The target is a NUDIX domain-containing protein from Bacteroidales, possibly a single domain of it. Its binding site is a stretch of strands flanked by helices and loops, and the binder is a nanobody.

Target sequence: MEPLVVKICEGWLQSGEHRLVAIMARYRGGWIWVMNRNRSTWELPGGHIETGEEPDETASRELFEETGALDFSMVPLFDYTIQQGSARSDCRMFYAAVTKLGALPQSEIQKIGMFDSPPDELTYEGVQLQLFEAALGYVSES

Starting binder: QVQLVESGGGLVQAGGSLRLSCAASGSITSDDAMGWYRQAPGKQRELVAAIGVEVRPNYADSVKGRFTLSRDNAKNTVYLQMNSLKPEDTAVYYCNVLTKNPYWGQGTQVTVSS

Here is the predicted structure of the unmutated complex.
Amino acid sequence: MEPLVVKICEGWLQSGEHRLVAIMARYRGGWIWVMNRNRSTWELPGGHIETGEEPDETASRELFEETGALDFSMVPLFDYTIQQGSARSDCRMFYAAVTKLGALPQSEIQKIGMFDSPPDELTYEGVQLQLFEAALGYVSES
Amino acid sequence: QVQLVESGGGLVQAGGSLRLSCAASGSITSDDAMGWYRQAPGKQRELVAAIGVEVRPNYADSVKGRFTLSRDNAKNTVYLQMNSLKPEDTAVYYCNVLTKNPYWGQGTQVTVSS
């Protein structure tokens, strides 16, 4: 398998080309991570942009669907690319401040977890850590 | 329901300044993140600037150093100070709030003549 390579972009990528979103979500001082039903590893909430969606709409939808977040506000942080062999995806990272968390909806997610720092078993560890560290650079110290 | 009202657009010569306002009303809290987008004729809408409570303001590269976001939480309003305007900044400017149900304003026209 060819490795996943992530590159954090200095500017915004061209509108209309984004395929994926990812969300660094804060709830009660901790970070929300999700575990896919088919995996035993943690990843950031996120997913594919559906036909007719802007990245903002996708991020709001995916956060609710994957975590059960009911009240939150979001802001885009940066764009990044993921490359694996010849395949490339343009992506947008969001920060979310979650104030109300409901029941986990039925989805591809078996459970969520709250962590002060990234958990040990990460899906595509190098990619997830790089994204998380870059996103932290945008968040003010409390 | 939340309403977003943009104001402050207009016609200005290159090199000039404008200040856009986005006033929110309804059940929006002072902690909500707010963003500015713009759409020029024949172009797709692009992100200009965004601000969150815990996130320092960020900007598109094309406007860094010229545009400044600020927030007045007492008035539930976000401002976009636009300095050193260029003809390329001509667009309809929209503000939004990204919550579970995203909200958009109606837009305000900014026209920069050479």

Every structure and binding effect here is computed; none is measured. Numbering runs sequentially along each chain, not by an antibody scheme. Each step alters the incumbent, the best design so far, and residues belong to the binder unless marked as the target's.

Q: The first step puts glycine in place of Val55, glutamine in place of Arg56 and isoleucine in place of Pro102. Val55 rests on target Val75, Leu77 and Tyr95, Arg56 hydrogen-bonds to the backbone of target Gly137 and Tyr138, and Pro102 grazes target Ser60. True or false: predicted binding strengthens.

A: False; it gets far weaker, and no reliable pose emerges. Glycine may leave the hydrophobic patch uncovered, though the substitutions cannot be judged separately.

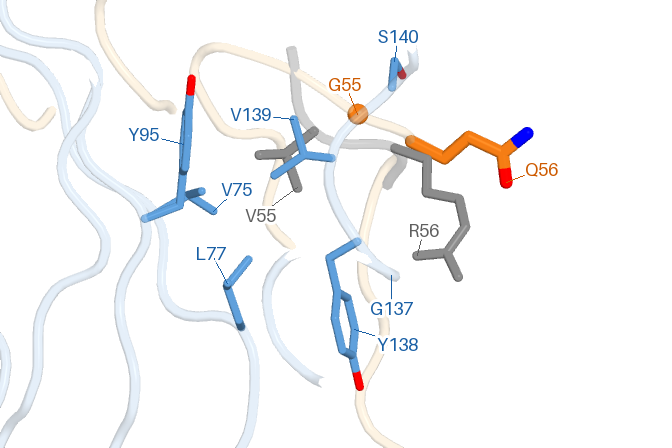
Gly55 and Gln56, overlaid on the earlier pose near target Val75, Leu77 and Tyr138, with old side chains gray, new ones orange and target residues blue. Dashes in these pictures mark polar contacts in a single prediction; some don't hold up in repeat predictions, and the text doesn't count them.

Q: Lys100, in CDR3, lies against target Phe64 and Phe72. Tell me whether proline in its place gains or loses predicted affinity.

A: It loses heavily, leaving no credible pose. Proline restricts the backbone and lacks an amide hydrogen, so it may distort the loop.

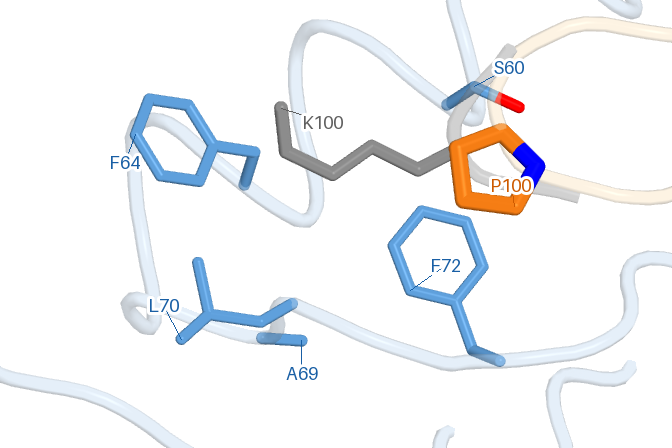
Proline in place of Lys100, near target Phe64 and Phe72.

Q: Take aspartate in place of Ala33, asparagine in place of Glu54, serine in place of Leu98 and isoleucine in place of Thr99. Ala33 touches target Val75; Glu54 bonds to target Arg26, Tyr95 and Ser140; Leu98 contacts target Asp56, Met74 and Phe94; Thr99's backbone bonds to target Ser60. What's the predicted effect on binding?

A: Strongly negative, with no dependable pose. A charge beside target Val75 and a lost salt bridge to target Arg26 are both plausible causes.

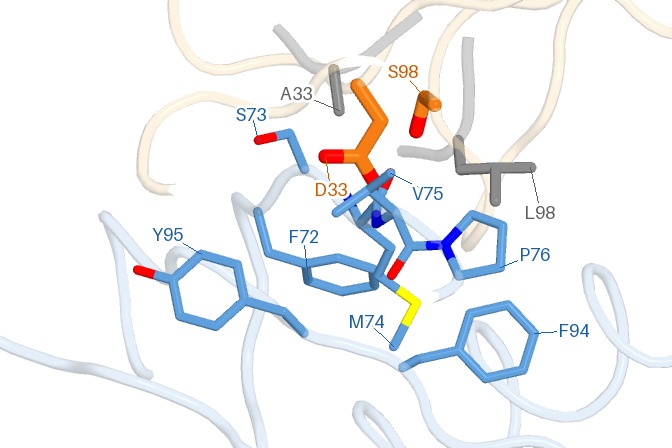
Ser98 and Asp33, overlaid on the earlier pose near target Met74, Val75 and Phe94.

Q: Asn58, in CDR2, leans on target Tyr138. True or false: arginine in its place strengthens predicted binding.

A: True, it improves. Arginine keeps that contact and hydrogen-bonds to the backbone of target Leu77, while Asp32 and Ala33 pick up target Ser73. Its long side chain probably helps by serving both an aromatic ring and a polar backbone. This variant becomes the incumbent.

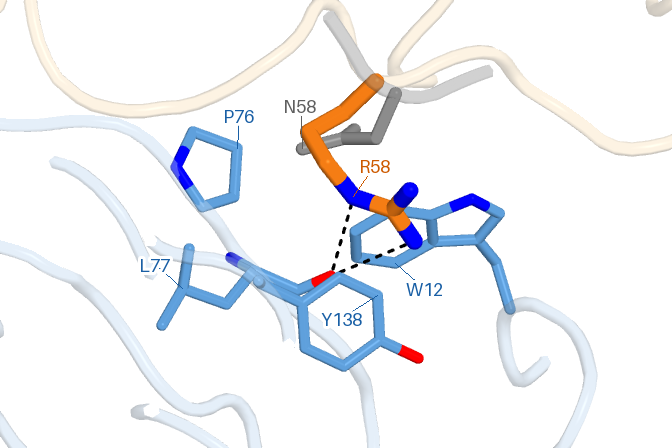
Arginine in place of Asn58, near target Trp12, Leu77 and Tyr138.

Q: Now come proline in place of Val55, asparagine in place of Leu98 and alanine in place of Thr99. The old residues meet, respectively, the target's Val75 patch, Met74 region and Ser60. Tell me whether the variant gains or loses predicted affinity.

A: It loses a great deal, and its placement is uncertain. Proline could bend CDR2 away from the patch, but this step isolates nothing.

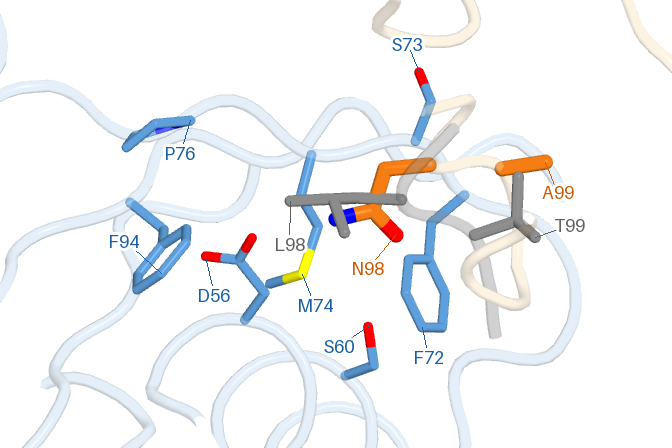
Asn98 and Ala99, overlaid on the earlier pose near target Asp56, Ser60 and Met74.

Q: Leu98 sits against target Asp56, Met74 and Phe94, pairing backbones with Met74. What's the predicted effect of asparagine in its place, alone?

A: Neutral, so the incumbent stays. Asparagine gives up target Phe94 but keeps the backbone pairing, and its amide bonds to target Asp56 and the Met74 backbone. Polar bonds apparently offset lost hydrophobic contact, which shifts suspicion for the previous result toward Pro55 or Ala99.

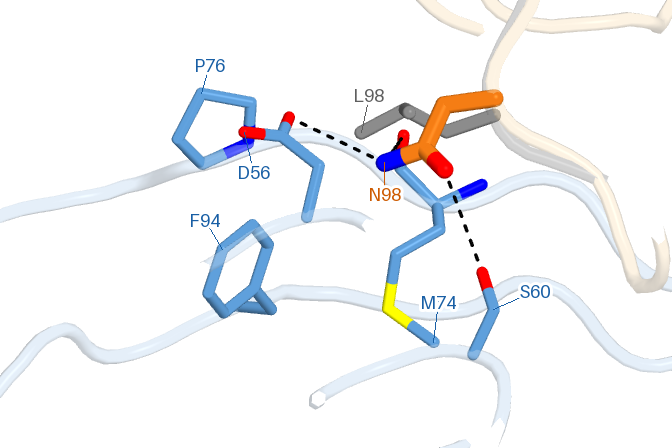
Asparagine in place of Leu98, near target Asp56, Met74 and Phe94.

Q: Consider serine in place of Thr29, and asparagine in place of both Glu54 and Arg58. Thr29 has no stable contact, Glu54 engages target Tyr95 and Ser140, and Arg58 reaches target Leu77 and Tyr138. True or false: predicted binding strengthens.

A: False; it gets weaker. Ser29 stays unengaged, and Asn54 holds target Ser140 but loses Tyr95. Asn58 still reaches target Leu77 and Tyr138 and adds Trp12, yet it undoes an earlier gain, so either asparagine could be responsible.

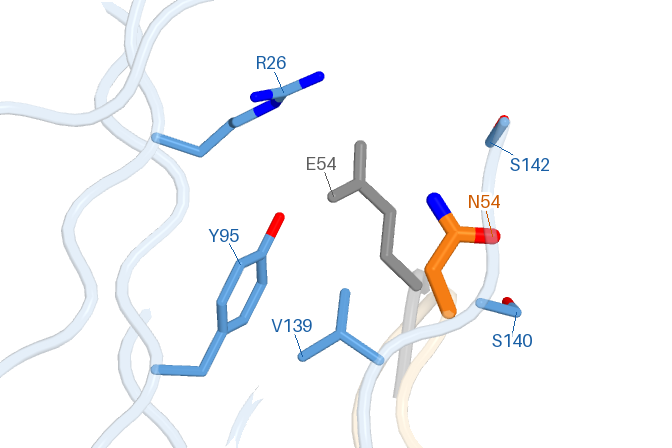
Asparagine in place of Glu54, near target Arg26, Tyr95 and Ser140.

Q: This step puts proline in place of both Val53 and Arg56, glycine in place of Thr99 and arginine in place of Lys100. Val53 has no lasting contact, Arg56 now only brushes target Tyr138 and Ser140, Thr99 bonds to target Ser60, and Lys100 meets target Phe64, Leu70 and Phe72. Tell me whether predicted affinity rises or falls.

A: Neither; it is about unchanged, and the incumbent stays. Pro53 touches target Ser73, Pro56 skims target Tyr138, Gly99's backbone bonds to target Asp56 and Ser60, and Arg100 disengages. Gains and losses may cancel. That this packing can go suggests Pro100's earlier problem is its backbone.

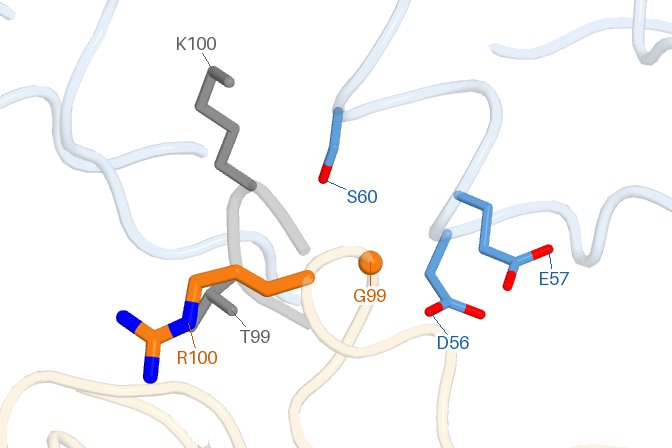
Arg100 and Gly99 near target Asp56, Glu57 and Ser60, with the old binder overlaid on the new pose.

Q: Take glutamate in place of Asp32, phenylalanine in place of Arg58 and isoleucine in place of Leu98. Asp32 touches target Ser73, Arg58 bonds to target Leu77, and Leu98 pairs backbones with target Met74. What's the predicted effect on binding?

A: Strongly negative. Glu32 hardly reaches target Ser73. Phe58 spreads over target Val75, Leu77, Tyr138 and Val139 but makes no hydrogen bond. Ile98 loses the backbone pairing and target Phe94, and Tyr37 releases target Asp56. Added hydrophobic contact seemingly cannot replace these polar anchors.

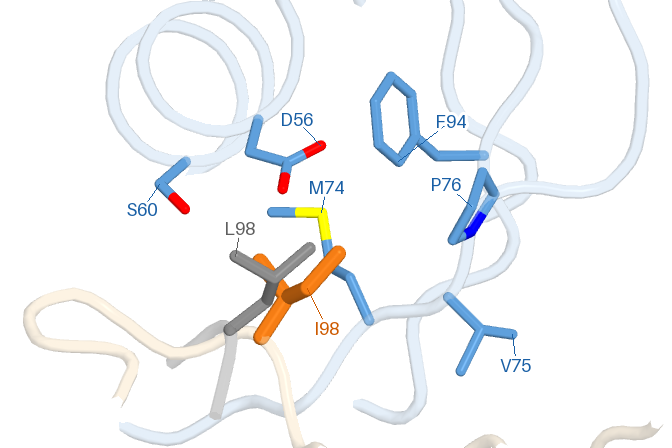
Isoleucine in place of Leu98, near target Asp56, Met74 and Phe94.

Q: Arg56 lightly touches target Tyr138 and Ser140. True or false: lysine in its place strengthens predicted binding.

A: False; it is essentially unchanged, and lysine is not adopted. It bonds to the backbone of target Gly137 and Tyr138, as arginine does in the starting design, suggesting the two are interchangeable here.

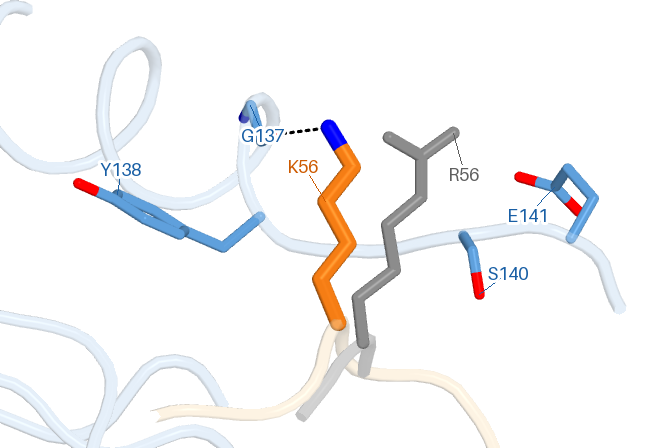
Lysine in place of Arg56, near target Gly137 and Tyr138.

Q: Asp31, in CDR1, bonds through its backbone to target Ser73. Tell me whether leucine in its place gains or loses predicted affinity.

A: Neither; affinity holds, and so does the incumbent. Leucine makes no persistent contact, and Asp32 also leaves target Ser73, so this edge of the interface probably contributes little.

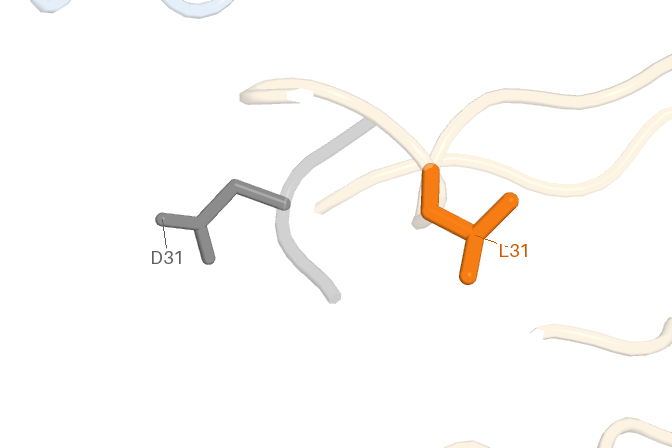
Leucine in place of Asp31, with the old binder overlaid on the new pose and no target residue close enough to draw.

Q: Combine serine in place of Asp32, lysine in place of Arg56, asparagine in place of Leu98 and arginine in place of Lys100. The old residues touch, respectively, target Ser73, Tyr138 (lightly), the Met74 region and the Phe64 patch. What's the predicted effect on binding?

A: Positive, and all are carried forward. Ser32 and Lys56 make only glancing contact, Asn98 bonds to target Asp56 and Met74, and Arg100 lies on target Phe64, Leu70 and Phe72. Arg58 also gains target Trp12. Lys56 and Asn98 are each neutral alone, so the benefit may come from the other substitutions or the combination.

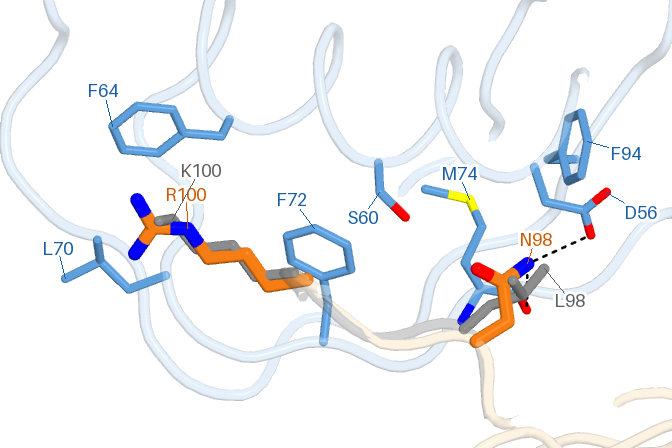
Asn98 and Arg100, near target Asp56, Phe64, Phe72 and Met74.

Q: Ala50 sits against target Pro76. True or false: tyrosine in its place strengthens predicted binding.

A: False; it gets far weaker. Tyrosine still touches target Pro76, but Val53, Asp61 and Trp104 lose contacts elsewhere. The ring is probably too bulky and shifts the binder.

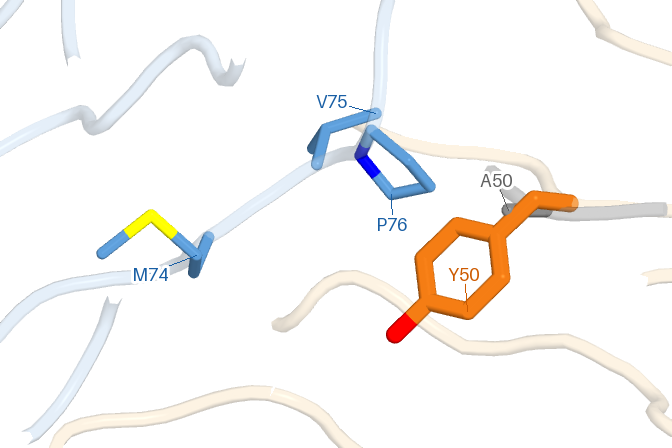
Tyrosine in place of Ala50, near target Val75 and Pro76.

Q: Take tyrosine in place of Gly52, arginine in place of Val53 and histidine in place of Val55. Gly52 grazes target Val75, Val53 touches target Ala97, and Val55 covers target Val75, Leu77 and Tyr95. Tell me whether predicted affinity rises or falls.

A: It falls sharply, with no trustworthy pose. Together, these larger and more polar side chains may crowd the hydrophobic surface.

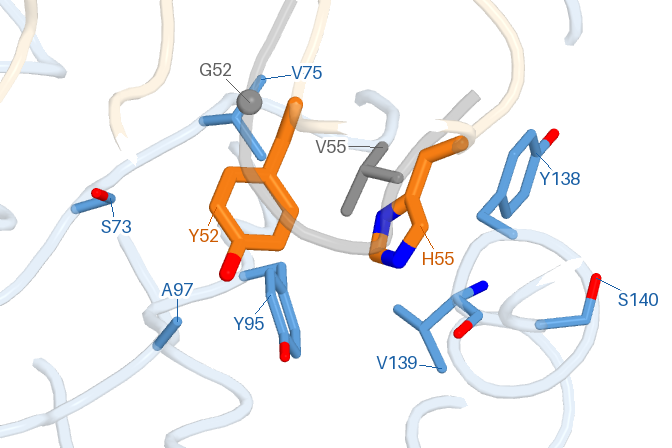
His55 and Tyr52, near target Val75, Tyr95 and Ala97.

Q: This step puts asparagine in place of Ala33, tyrosine in place of both Ala50 and Val53, and histidine in place of Glu54. Ala33 skims target Ser73 through Val75, Ala50 meets target Pro76, Val53 meets target Ala97, and Glu54 bonds to target Arg26, Tyr95, Ser140 and Ser142. What's the predicted effect on binding?

A: Strongly negative. Asn33 bonds to target Ser73 and Met74, and Tyr50 adds target Val75, but Tyr53 loses target Ala97 and His54 loses the salt bridge to target Arg26. Tyr50, harmful alone, could be explanation enough.

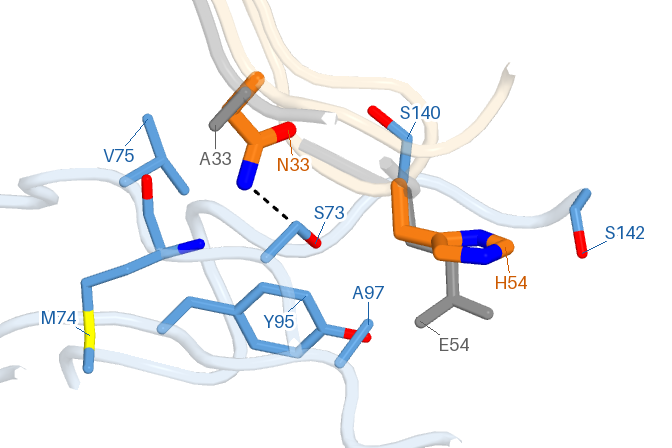
His54 and Asn33, near target Ser73, Met74, Tyr95 and Ser140.

Q: Consider tyrosine in place of both Glu54 and Pro102, phenylalanine in place of Tyr59 and arginine in place of Asn98. Glu54 pairs with target Arg26, Pro102 touches target Glu57 and Ser60, Tyr59's backbone bonds to target Trp12, and Asn98 bonds to target Asp56 and Met74. True or false: predicted binding strengthens.

A: False; it gets far weaker. Phe59 keeps its bond, and Tyr102 touches target Asp56 and Glu57. Arg98 forms a salt bridge with target Asp56 but loses the Met74 backbone pairing, while Tyr54 loses target Arg26 and Tyr95. Those losses likely outweigh the new charge pair.

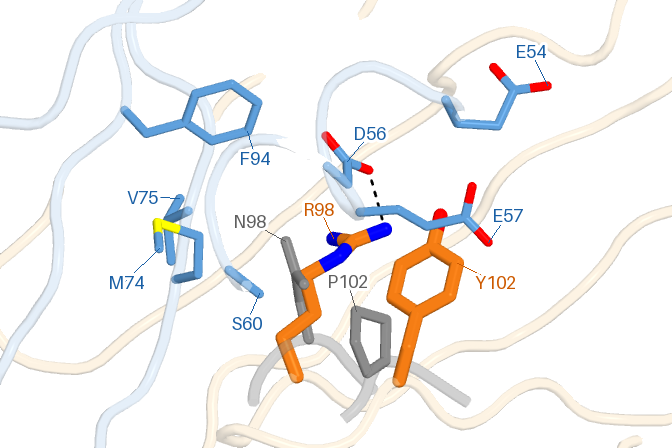
Arg98 and Tyr102, near target Asp56, Glu57 and Met74.

Q: Take leucine in place of Asp31, methionine in place of Gly52 and arginine in place of Asn101. Asp31 brushes target Ser73 and Thr99, Gly52 grazes target Val75, and Asn101 has no regular partner. Tell me whether the variant gains or loses predicted affinity.

A: It gains and becomes the incumbent. Met52 settles onto target Ser73, Val75, Tyr95 and Ala97, while Leu31 stays unengaged and Arg101 just reaches target Ser60. Arg45 also gains a salt bridge with target Glu54. Flexible methionine filling empty space is the likeliest reason, though it is never tested alone.

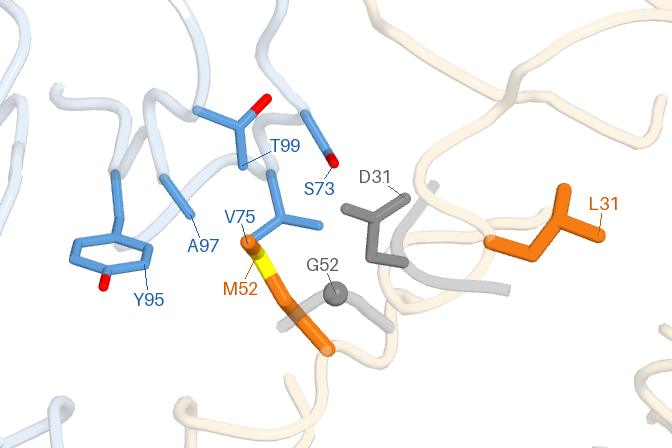
Met52 and Leu31, with target Ser73, Val75, Tyr95 and Ala97.

Q: Now come tyrosine in place of Met52, tryptophan in place of Val55 and methionine in place of Lys56. Met52 and Val55 share target Val75 and Tyr95, and Lys56 bonds to target Gly137 and Tyr138. What's the predicted effect on binding?

A: Strongly negative, with no convincing pose. Rigid rings probably do not fit where methionine and valine do, though Met56 may contribute.

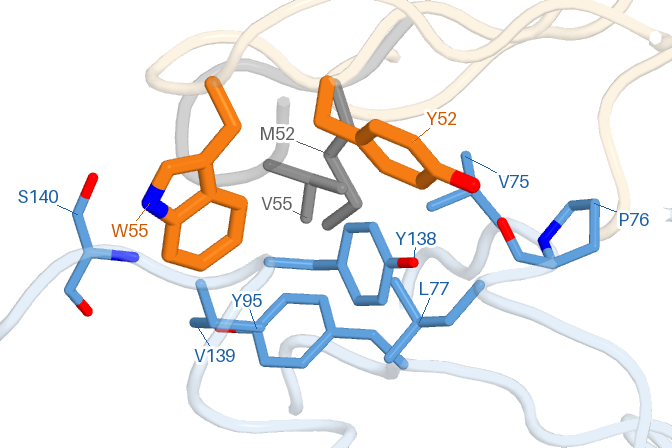
Trp55 and Tyr52, overlaid on the earlier pose near target Val75, Leu77 and Tyr95.

The best design overall carries Leu31, Ser32, Met52, Lys56, Arg58, Asn98, Arg100 and Arg101. Its interface is modelled with confidence, and it is predicted to bind far better than the start.

Final binder: QVQLVESGGGLVQAGGSLRLSCAASGSITSLSAMGWYRQAPGKQRELVAAIMVEVKPRYADSVKGRFTLSRDNAKNTVYLQMNSLKPEDTAVYYCNVNTRRPYWGQGTQVTVSS

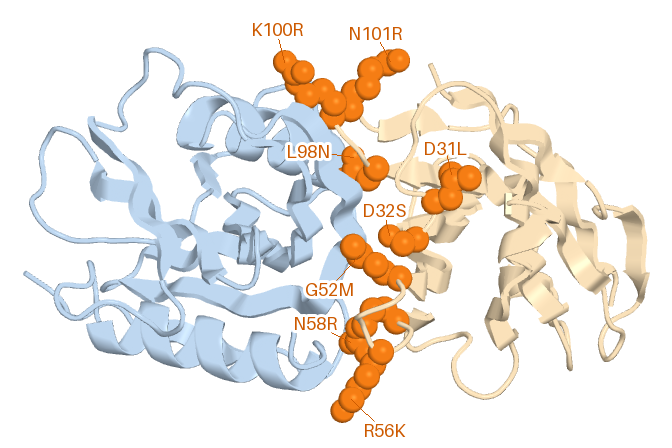
The final complex, target pale blue and binder pale orange, with side chains that differ from the start as orange spheres.

Against this target, the predictions favor nonaromatic hydrophobic side chains over the target's Val75 and Tyr95: methionine at binder position 52 and valine at 55, with a small alanine at 50. Around these, they favor Glu54 for target Arg26 and Tyr95, and Arg58 for the target's Leu77 backbone, Trp12 and Tyr138. In CDR3, leucine or asparagine at 98 preserves the backbone pairing with target Met74, and lysine or arginine at 100 can lie on target Phe64. Framework residues Tyr37, Gln44, Arg45 and Leu47 add support, while positions 31 and 56 appear tolerant.

The clearest things to avoid are tyrosine at 50 and proline at 100. Replacing Glu54 or Val55, putting tyrosine at 52 and losing the backbone pairing at 98 also accompany weaker predicted binding, although only ever alongside other substitutions.